# Working through a minibinder for an addiction module antitoxin

The surface this binder covers is a mostly helical patch of an addiction module antitoxin from Alphaproteobacteria, where aromatic and aliphatic side chains lie beside several acidic ones. The binder is a helical protein of 91 residues.

Target sequence: MAITLENYDSAEHFTDPAAQDELIRDAIEQGDAGYLAHAIGIVLRANGMTKAQSDTGMKRQALYRAFSQAGNPTLDTFLKALKSAGLEITIKHATAA

Starting binder: SEAEKTIESLVKLLENEKAVKKMSRKEIKRVVDDLLDAIEELLKERGLEEKAELFKKEIAPSQRAYIMFIMTDKKARAEFRFEEIFEKFSQ

Predicted starting complex, target first:
């Protein structure tokens, strides 16, 4: 079976928490909100969309739209998705070099 | 093709554990970025401009992260078959 680029879903590569950590790290390093939303979407799909729907209270289509490259989830939606994914935010001041 | 030769060369470099151990994370990331650029170019060479655009915008960012995970995690690297990179994106 040939895999086309239109049907490609990265989520199959990101079931390991360590791989998920690298994905989020890369998205943050890029500094692009759309990419970060997309990266979180990949993690949610890798962990299972049924779980994500239950944890966030959102329908599957709403999750796909919110966490796509073009998505712009609310901060509340973003935080709910992080909890569902088992991710937490740590904020620290930049280290003086 | 030139893109195919570039892909093969970069995969061989990433597969070379001795060489990679001497490289910083930043240097490895640059090689991975070059690999993804070569894959995009291969799609363009084959006349698949819409697929090349999709790859660049939607697929390459997550693939960069995935390959970086492979390069930095010993278990993942040991289990990974580097020939799959070329096979998956050369179709």
């Amino acid at each position: 079976m040939a895999i086309t680029l239109e049907n490609y879903d990265s989520a199959e590569h990101f079931t390991d928490p360590a791989a998920q950590d690298e994905l989020i790290r890369d998205a943050i390093e890029q500094g692009d909100a759309g990419y970060l939303a997309h990266a979180i979407g990949i993690v949610l799909r890798a962990n299972g969309m049924t779980k994500a729907q239950s944890d966030t209270g959102m329908k599957r289509q709403a999750l796909y739209r919110a966490f796509s490259q073009a998505g712009n989830p609310t901060l509340d939606t973003f935080l709910k998705a992080l909890k569902s994914a088992g991710l937490e935010i740590t904020i620290k001041h930049a280290t003086a070099a | 093709s030139e893109a195919e030769k570039t892909i093969e060369s970069l995969v061989k470099l990433l597969e070379n554990e001795k060489a990679v151990k001497k490289m910083s994370r930043k240097e490895i990331k640059r090689v991975v970025d070059d690999l993804l650029d070569a894959i995009e170019e291969l799609l363009k060479e084959r006349g698949l401009e819409e697929k090349a655009e999709l790859f660049k915008k939607e697929i390459a960012p997550s693939q960069r992260a995935y390959i970086m995970f492979i390069m930095t995690d010993k278990k993942a690297r040991a289990e990974f078959r580097f020939e799959e990179i070329f096979e998956k994106f050369s179709q």

Every structure and binding outcome here is a prediction, with no measurement behind it. Each trial mutates the best design so far, called the parent, and is judged against it. Residues belong to the binder unless identified as the target's.

## Trial 1: Leu43Lys + Lys57Leu + Gln91Arg

Leu43 in helix 3, Lys57 in helix 4 and the terminal Gln91 only graze target Leu5, Gln69 and Ala2, respectively. Is Leu43Lys + Lys57Leu + Gln91Arg predicted to outperform the parent at binding?

No, it underperforms, and the parent stays. The variant cannot be placed reliably on the target. Such faint contacts do not explain the loss, though a charge replacing Leu43 might disturb the binder's own packing.

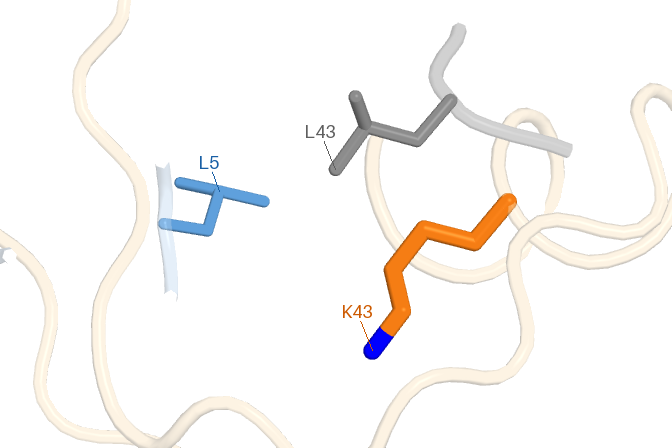
Leu43Lys overlaid on the parent's pose near target Leu5, with the old side chain gray, the new one orange and the target blue. Throughout, dashed lines are the polar contacts of just the one model drawn; some don't hold up in repeat predictions, and the text doesn't count them.

## Trial 2: Lys29Glu + Lys57Arg

Lys29 in helix 3 forms salt bridges with target Asp26 and Glu29, while Lys57 brushes target Gln69. Should we expect Lys29Glu + Lys57Arg to keep, gain or lose binding?

It is likely to lose binding and is dropped. No dependable complex emerges. Lys57Arg preserves charge, so suspicion falls on Glu29, which would face two target carboxylates, but neither mutation is tested alone.

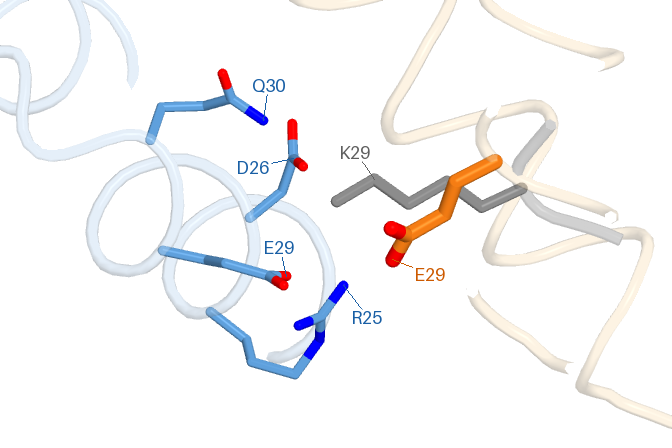
Lys29Glu beside target Arg25, Asp26, Glu29 and Gln30.

## Trial 3: Glu58Asp + Arg64Tyr

In helix 4, Glu58 lightly touches target His38 and Gln69, and Arg64 makes a salt bridge with target Asp26. Would Glu58Asp + Arg64Tyr compromise the binder's predicted hold?

Yes, it likely would, so the parent stands. The variant's position on the target is uncertain. Tyrosine cannot replace arginine's charge, a plausible cause, although this pair alone cannot separate the two effects.

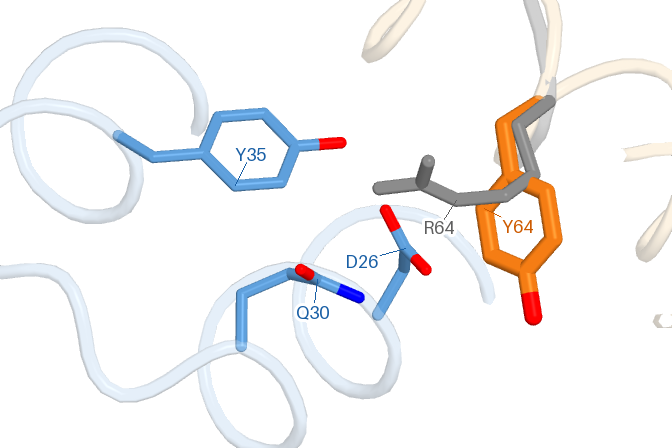
Arg64Tyr laid onto the parent's pose, with target Asp26, Gln30 and Tyr35.

## Trial 4: Gln63Arg + Arg64Glu

Gln63 in helix 4 lies against target Tyr8 and hydrogen-bonds to it, while Arg64 pairs with target Asp26. Does Gln63Arg + Arg64Glu beat the parent in modelled binding?

No, it does worse and is set aside. No clear binding mode is found. Glu64 would probably repel target Asp26, and an arginine one position earlier, pointing elsewhere around the helix, apparently cannot compensate.

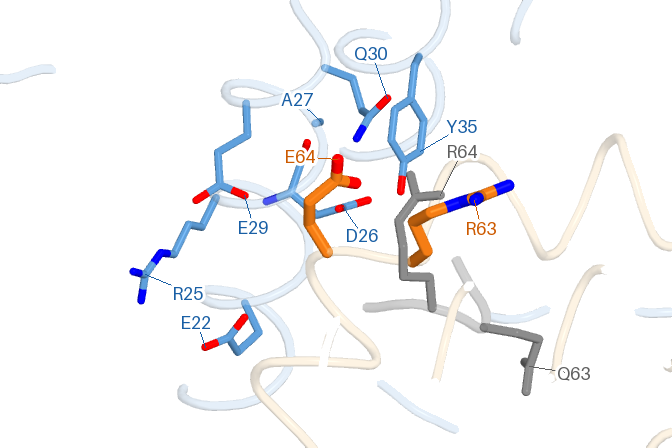
Gln63Arg + Arg64Glu overlaid on the parent's pose, near target Glu22, Asp26, Glu29 and Tyr35.

## Trial 5: Glu58Asp

Glu58 just reaches target His38 and Gln69. Is Glu58Asp alone expected to keep, gain or lose binding?

It is likely to keep it, and the parent is unchanged. The shorter Asp58 retains the charge and a faint contact with target His38. This points to Arg64Tyr as the trouble in trial 3.

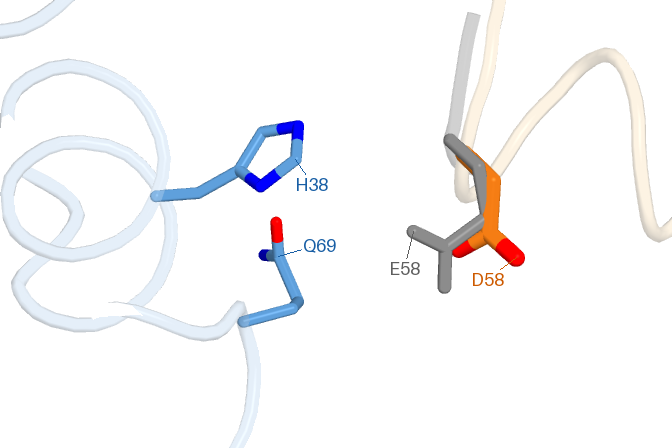
Glu58Asp with target His38 and Gln69.

## Trial 6: Arg64Tyr

Arg64 offers a positive charge to target Asp26. Would Arg64Tyr by itself be expected to loosen the hold?

Yes, the predicted hold weakens, and arginine stays. Again the complex cannot be modelled with confidence. With the mutation isolated, the natural inference is that a neutral ring is a poor substitute for the salt bridge.

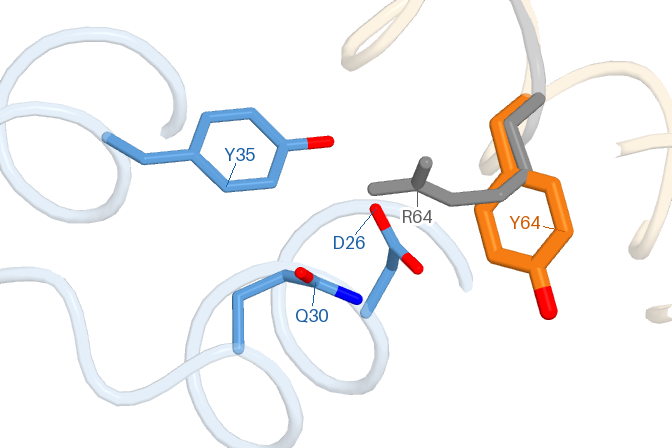
Arg64Tyr superimposed on the parent's pose beside target Asp26, Gln30 and Tyr35.

## Trial 7: Lys57His + Gln63Trp

Lys57 skims target Gln69, and Gln63 rests on target Tyr8 with a hydrogen bond. Is Lys57His + Gln63Trp predicted to bind better than the parent?

No, they perform alike, and neither mutation is kept. His57 has no lasting target contact, while Trp63 preserves both interactions with target Tyr8. Position 63 seems to accept a much larger side chain that does the same job.

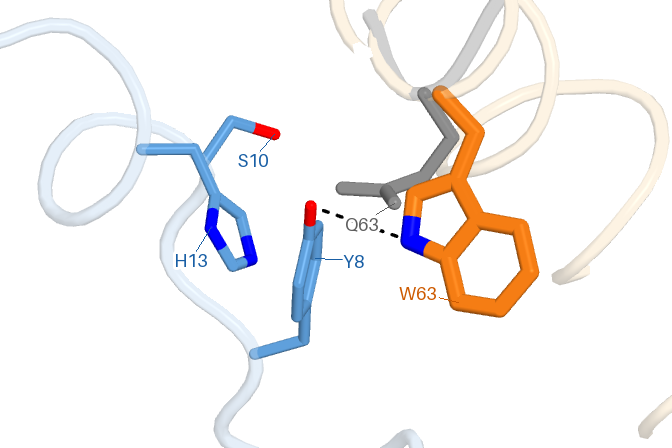
Gln63Trp near target Tyr8, Ser10 and His13.

## Trial 8: Phe69Ile

Phe69 in helix 4 lies across target Asp16, Ala18, Ala19 and Glu22. Would Phe69Ile compromise the modelled hold?

Yes, probably, so phenylalanine remains. The variant finds no convincing placement. Isoleucine is also hydrophobic, but its short, branched shape presumably cannot cover the patch as a flat ring does.

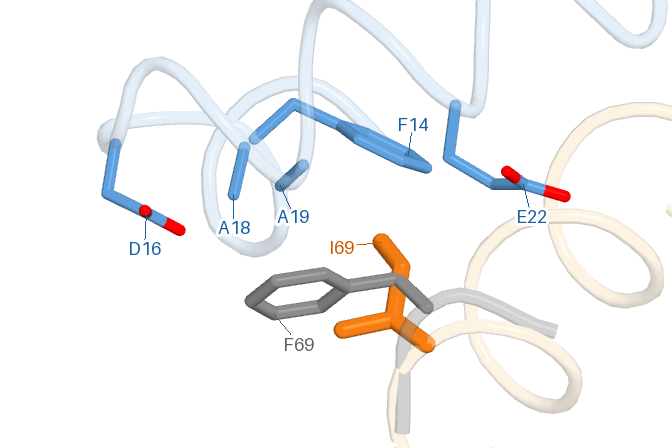
Phe69Ile among target Phe14, Asp16, Ala18, Ala19 and Glu22.

## Trial 9: Lys51Asn

Lys51 in helix 4 leans on target Leu5. Should Lys51Asn keep, gain or lose predicted binding?

It is likely to keep it, and the parent carries on. Asn51 makes no consistent contact with the target, suggesting that the lysine's contact contributes little.

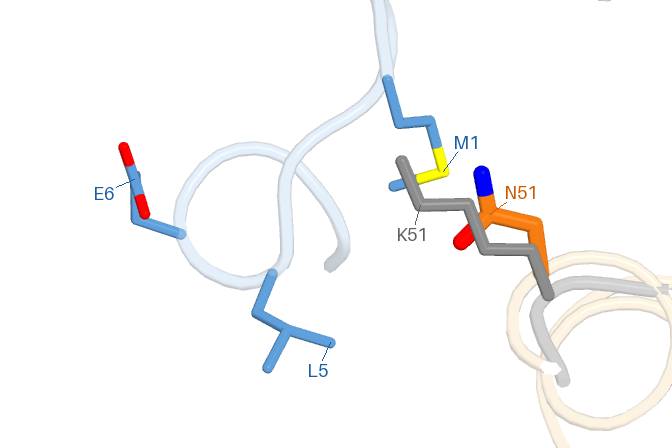
Lys51Asn with target Met1, Leu5 and Glu6.

## Trial 10: Ser62Pro

Ser62 in helix 4 hydrogen-bonds to target Ser10. Does Ser62Pro outperform the parent in computed binding?

Yes, by a large margin, and it becomes the parent. Pro62 trades the hydrogen bond for packing against target Ser10 and Ile42. Elsewhere, Lys88 gains contact with target Tyr8, and Ile59 loses its contact with target Leu5. Proline often disrupts helices, but here its compact, nonpolar ring may suit a partly hydrophobic site while fixing the backbone in a useful shape.

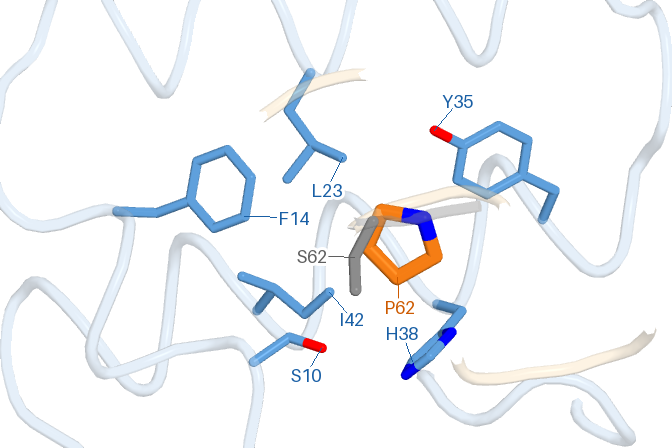
Ser62Pro amid target Ser10, Phe14, Leu23, Tyr35, His38 and Ile42.

## Trial 11: Glu58Asp + Ile85Leu + Phe86Leu

Glu58 grazes target His38 and Gln69, whereas Ile85 and Phe86 in helix 6 have no regular target partners. Would Glu58Asp + Ile85Leu + Phe86Leu weaken the predicted hold?

Unlikely; it probably stays the same, and the mutations are not adopted. Asp58 makes the same faint contacts and neither leucine engages the target, consistent with modest changes outside the main interface.

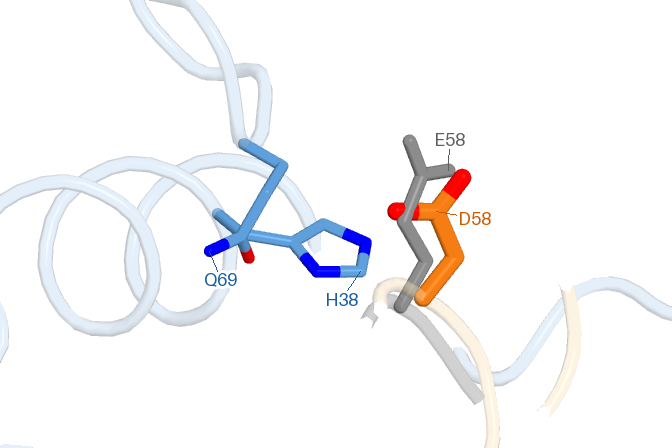
Glu58Asp beside target His38 and Gln69.

## Trial 12: Ile67Leu + Ile70Val

Ile67 and Ile70 sit in helix 4 without persistently touching the target. Is Ile67Leu + Ile70Val expected to keep, gain or lose binding?

It is likely to keep it, leaving the parent in place. Neither new residue engages the target, though Ile59 regains contact with target Leu5. Similar hydrophobic side chains appear interchangeable here.

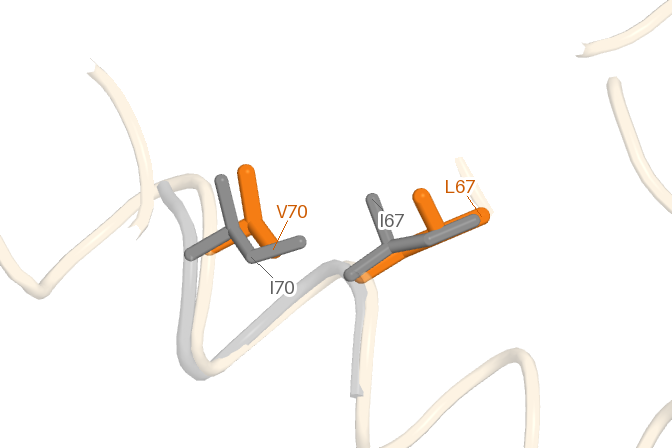
Ile67Leu + Ile70Val, with no target residue near enough to draw.

## Trial 13: Lys51Ser + Glu58Asp + Asp73Asn

Lys51 now only brushes target Leu5, as Glu58 does target His38 and Gln69. Asp73, in a loop, sits near the like charge of target Asp16. Is Lys51Ser + Glu58Asp + Asp73Asn predicted to outperform the parent?

Yes, it outperforms, and all three mutations carry forward. Ser51 and Ile59 settle against target Leu5, Asp58 keeps the light contacts, and Asn73 grazes target Ala18, while Lys88 leaves target Tyr8. Relief of charge repulsion at position 73 is a reasonable explanation, but no variant isolates it.

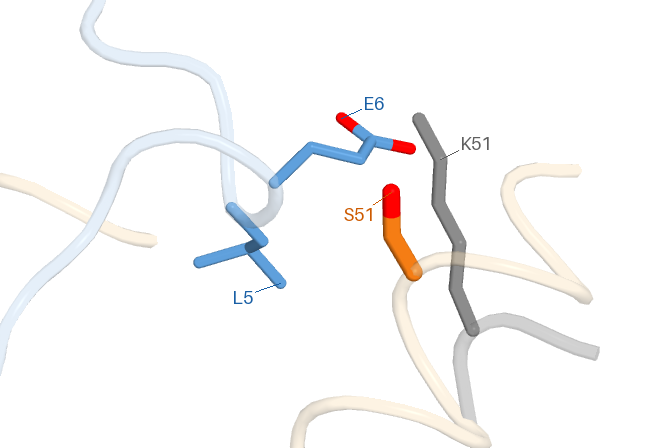
Lys51Ser next to target Leu5 and Glu6.

## Trial 14: Pro62Ser + Met68Arg

Pro62 nestles against target Ser10, Phe14 and Ile42, and Met68 in helix 4 rests on target Glu22. Should we expect Pro62Ser + Met68Arg to keep, gain or lose binding?

It is likely to lose a great deal and is rejected. No trustworthy pose results. Undoing the proline probably contributes, given trial 10, although Arg68 could also do harm despite the nearby acid.

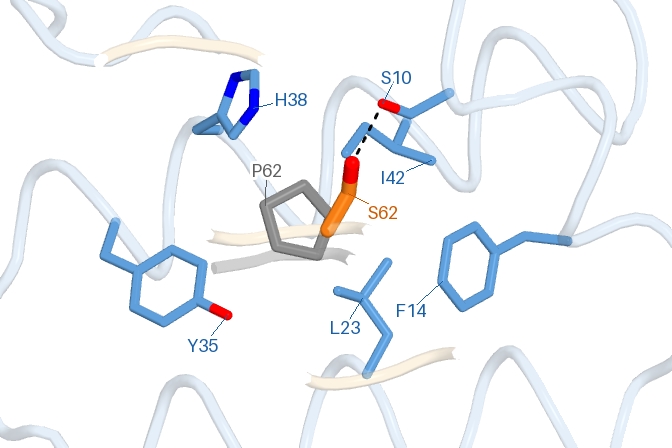
Pro62Ser with target Ser10, Phe14, Ile42 and their neighbors.

## Trial 15: Val32Ile + Asp33Asn

Val32 and Asp33 in helix 3 make no sustained target contact. Would Val32Ile + Asp33Asn compromise the predicted hold?

Unlikely; the hold would probably tighten, and this variant becomes the parent. Neither new residue engages the target, but Lys88 returns to target Tyr8. Direct contacts do not explain the gain. Better internal packing or less negative charge near an acidic target might contribute.

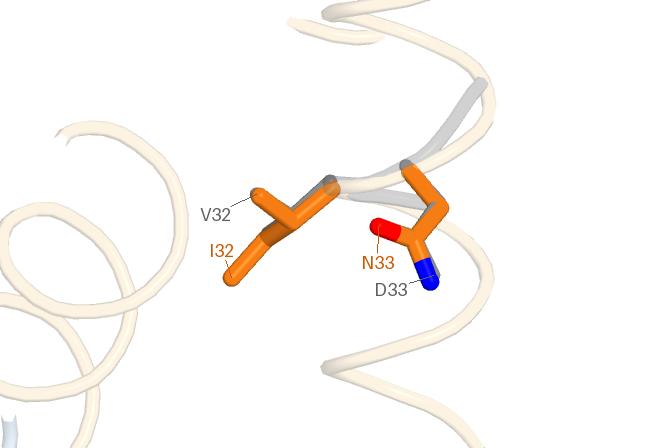
Val32Ile + Asp33Asn, with no target residue within drawing range.

## Trial 16: Pro62Ile + Arg64Tyr + Lys88Asn

Pro62 contacts target Ser10, Phe14 and Ile42. Arg64 lies along target Asp26 and Gln30, pairing with the aspartate, and Lys88 in helix 6 rests on target Tyr8 and bridges to target Glu12. Does Pro62Ile + Arg64Tyr + Lys88Asn beat the parent in modelled binding?

No, it falls far short and is discarded. Its placement is unresolved. Removing the proline ring and both charges could all matter, though only Arg64Tyr has been tested alone.

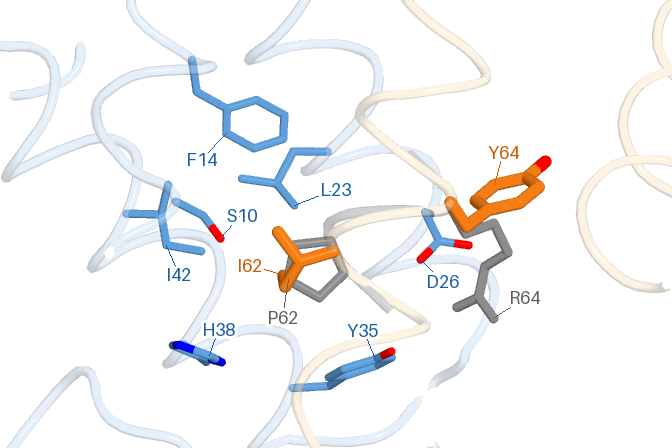
Pro62Ile + Arg64Tyr near target Ser10, Phe14, Asp26, Tyr35 and Ile42.

## Trial 17: Arg64Ala

Arg64 lies against target Gln30 and forms its salt bridge with target Asp26. Is Arg64Ala expected to keep, gain or lose binding?

It is likely to lose binding, so the parent stays. Ala64 has no stable contact with the target. Since a small replacement suffers too, tyrosine's bulk is probably not the whole story: arginine's charge and reach seem to matter.

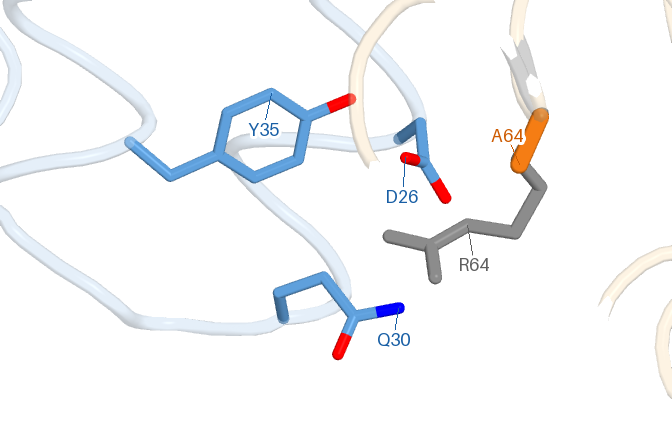
Arg64Ala facing target Asp26, Gln30 and Tyr35.

## Trial 18: Ser51Asp + Phe69Tyr

Ser51 touches target Leu5, and Phe69 covers target Asp16, Ala18, Ala19 and Glu22. Would Ser51Asp + Phe69Tyr compromise the computed hold?

Unlikely; it probably stays the same, and the parent is retained. Both residues preserve the packing, and Tyr69 adds a hydrogen bond to target Asp16 with no net gain for the pair. Alongside trial 8, this suggests that the aromatic ring is what counts.

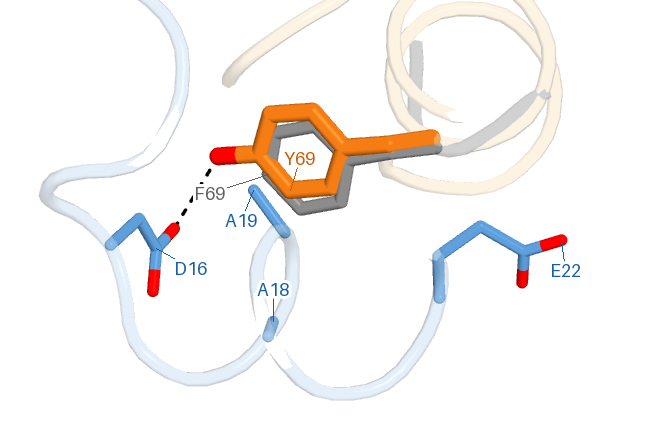
Phe69Tyr against target Asp16, Ala18, Ala19 and Glu22.

## What this target wants from a binder

The best design comes from trial 15 and is predicted to bind far better than the start, with a confidently modelled interface. It carries Val32Ile + Asp33Asn + Lys51Ser + Glu58Asp + Ser62Pro + Asp73Asn.

Final binder: SEAEKTIESLVKLLENEKAVKKMSRKEIKRVINDLLDAIEELLKERGLEESAELFKKDIAPPQRAYIMFIMTNKKARAEFRFEEIFEKFSQ

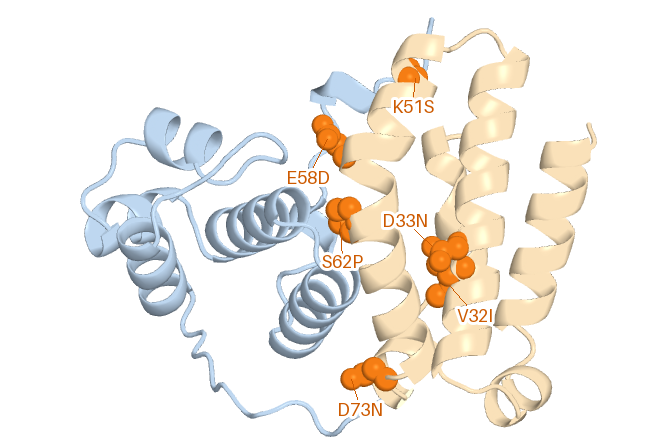
The final complex, with the target pale blue, the binder pale orange and side chains that differ from the start as orange spheres.

The predictions favor an interface carried by helix 4, with proline at 62 against target Ser10, Phe14 and Ile42, arginine at 64 paired with target Asp26, and an aromatic ring at 69 over target Ala18 and Ala19. Leu54, Ile59, Pro61, Ala65 and Tyr66 supply further packing, though none is tested by mutation.

Around that helix, the modelled complex places positive charges opposite target acids: Arg25 by target Glu22 and Glu29, Lys29 by target Asp26 and Glu29, and Lys88 by target Glu12. A neutral residue at 73 may help, while positions 51, 58 and 63 allow some variety. The predictions argue against acids at 29 or 64, removing the charge at 64, exchanging the ring at 69 for a branched aliphatic side chain, and giving up the proline at 62.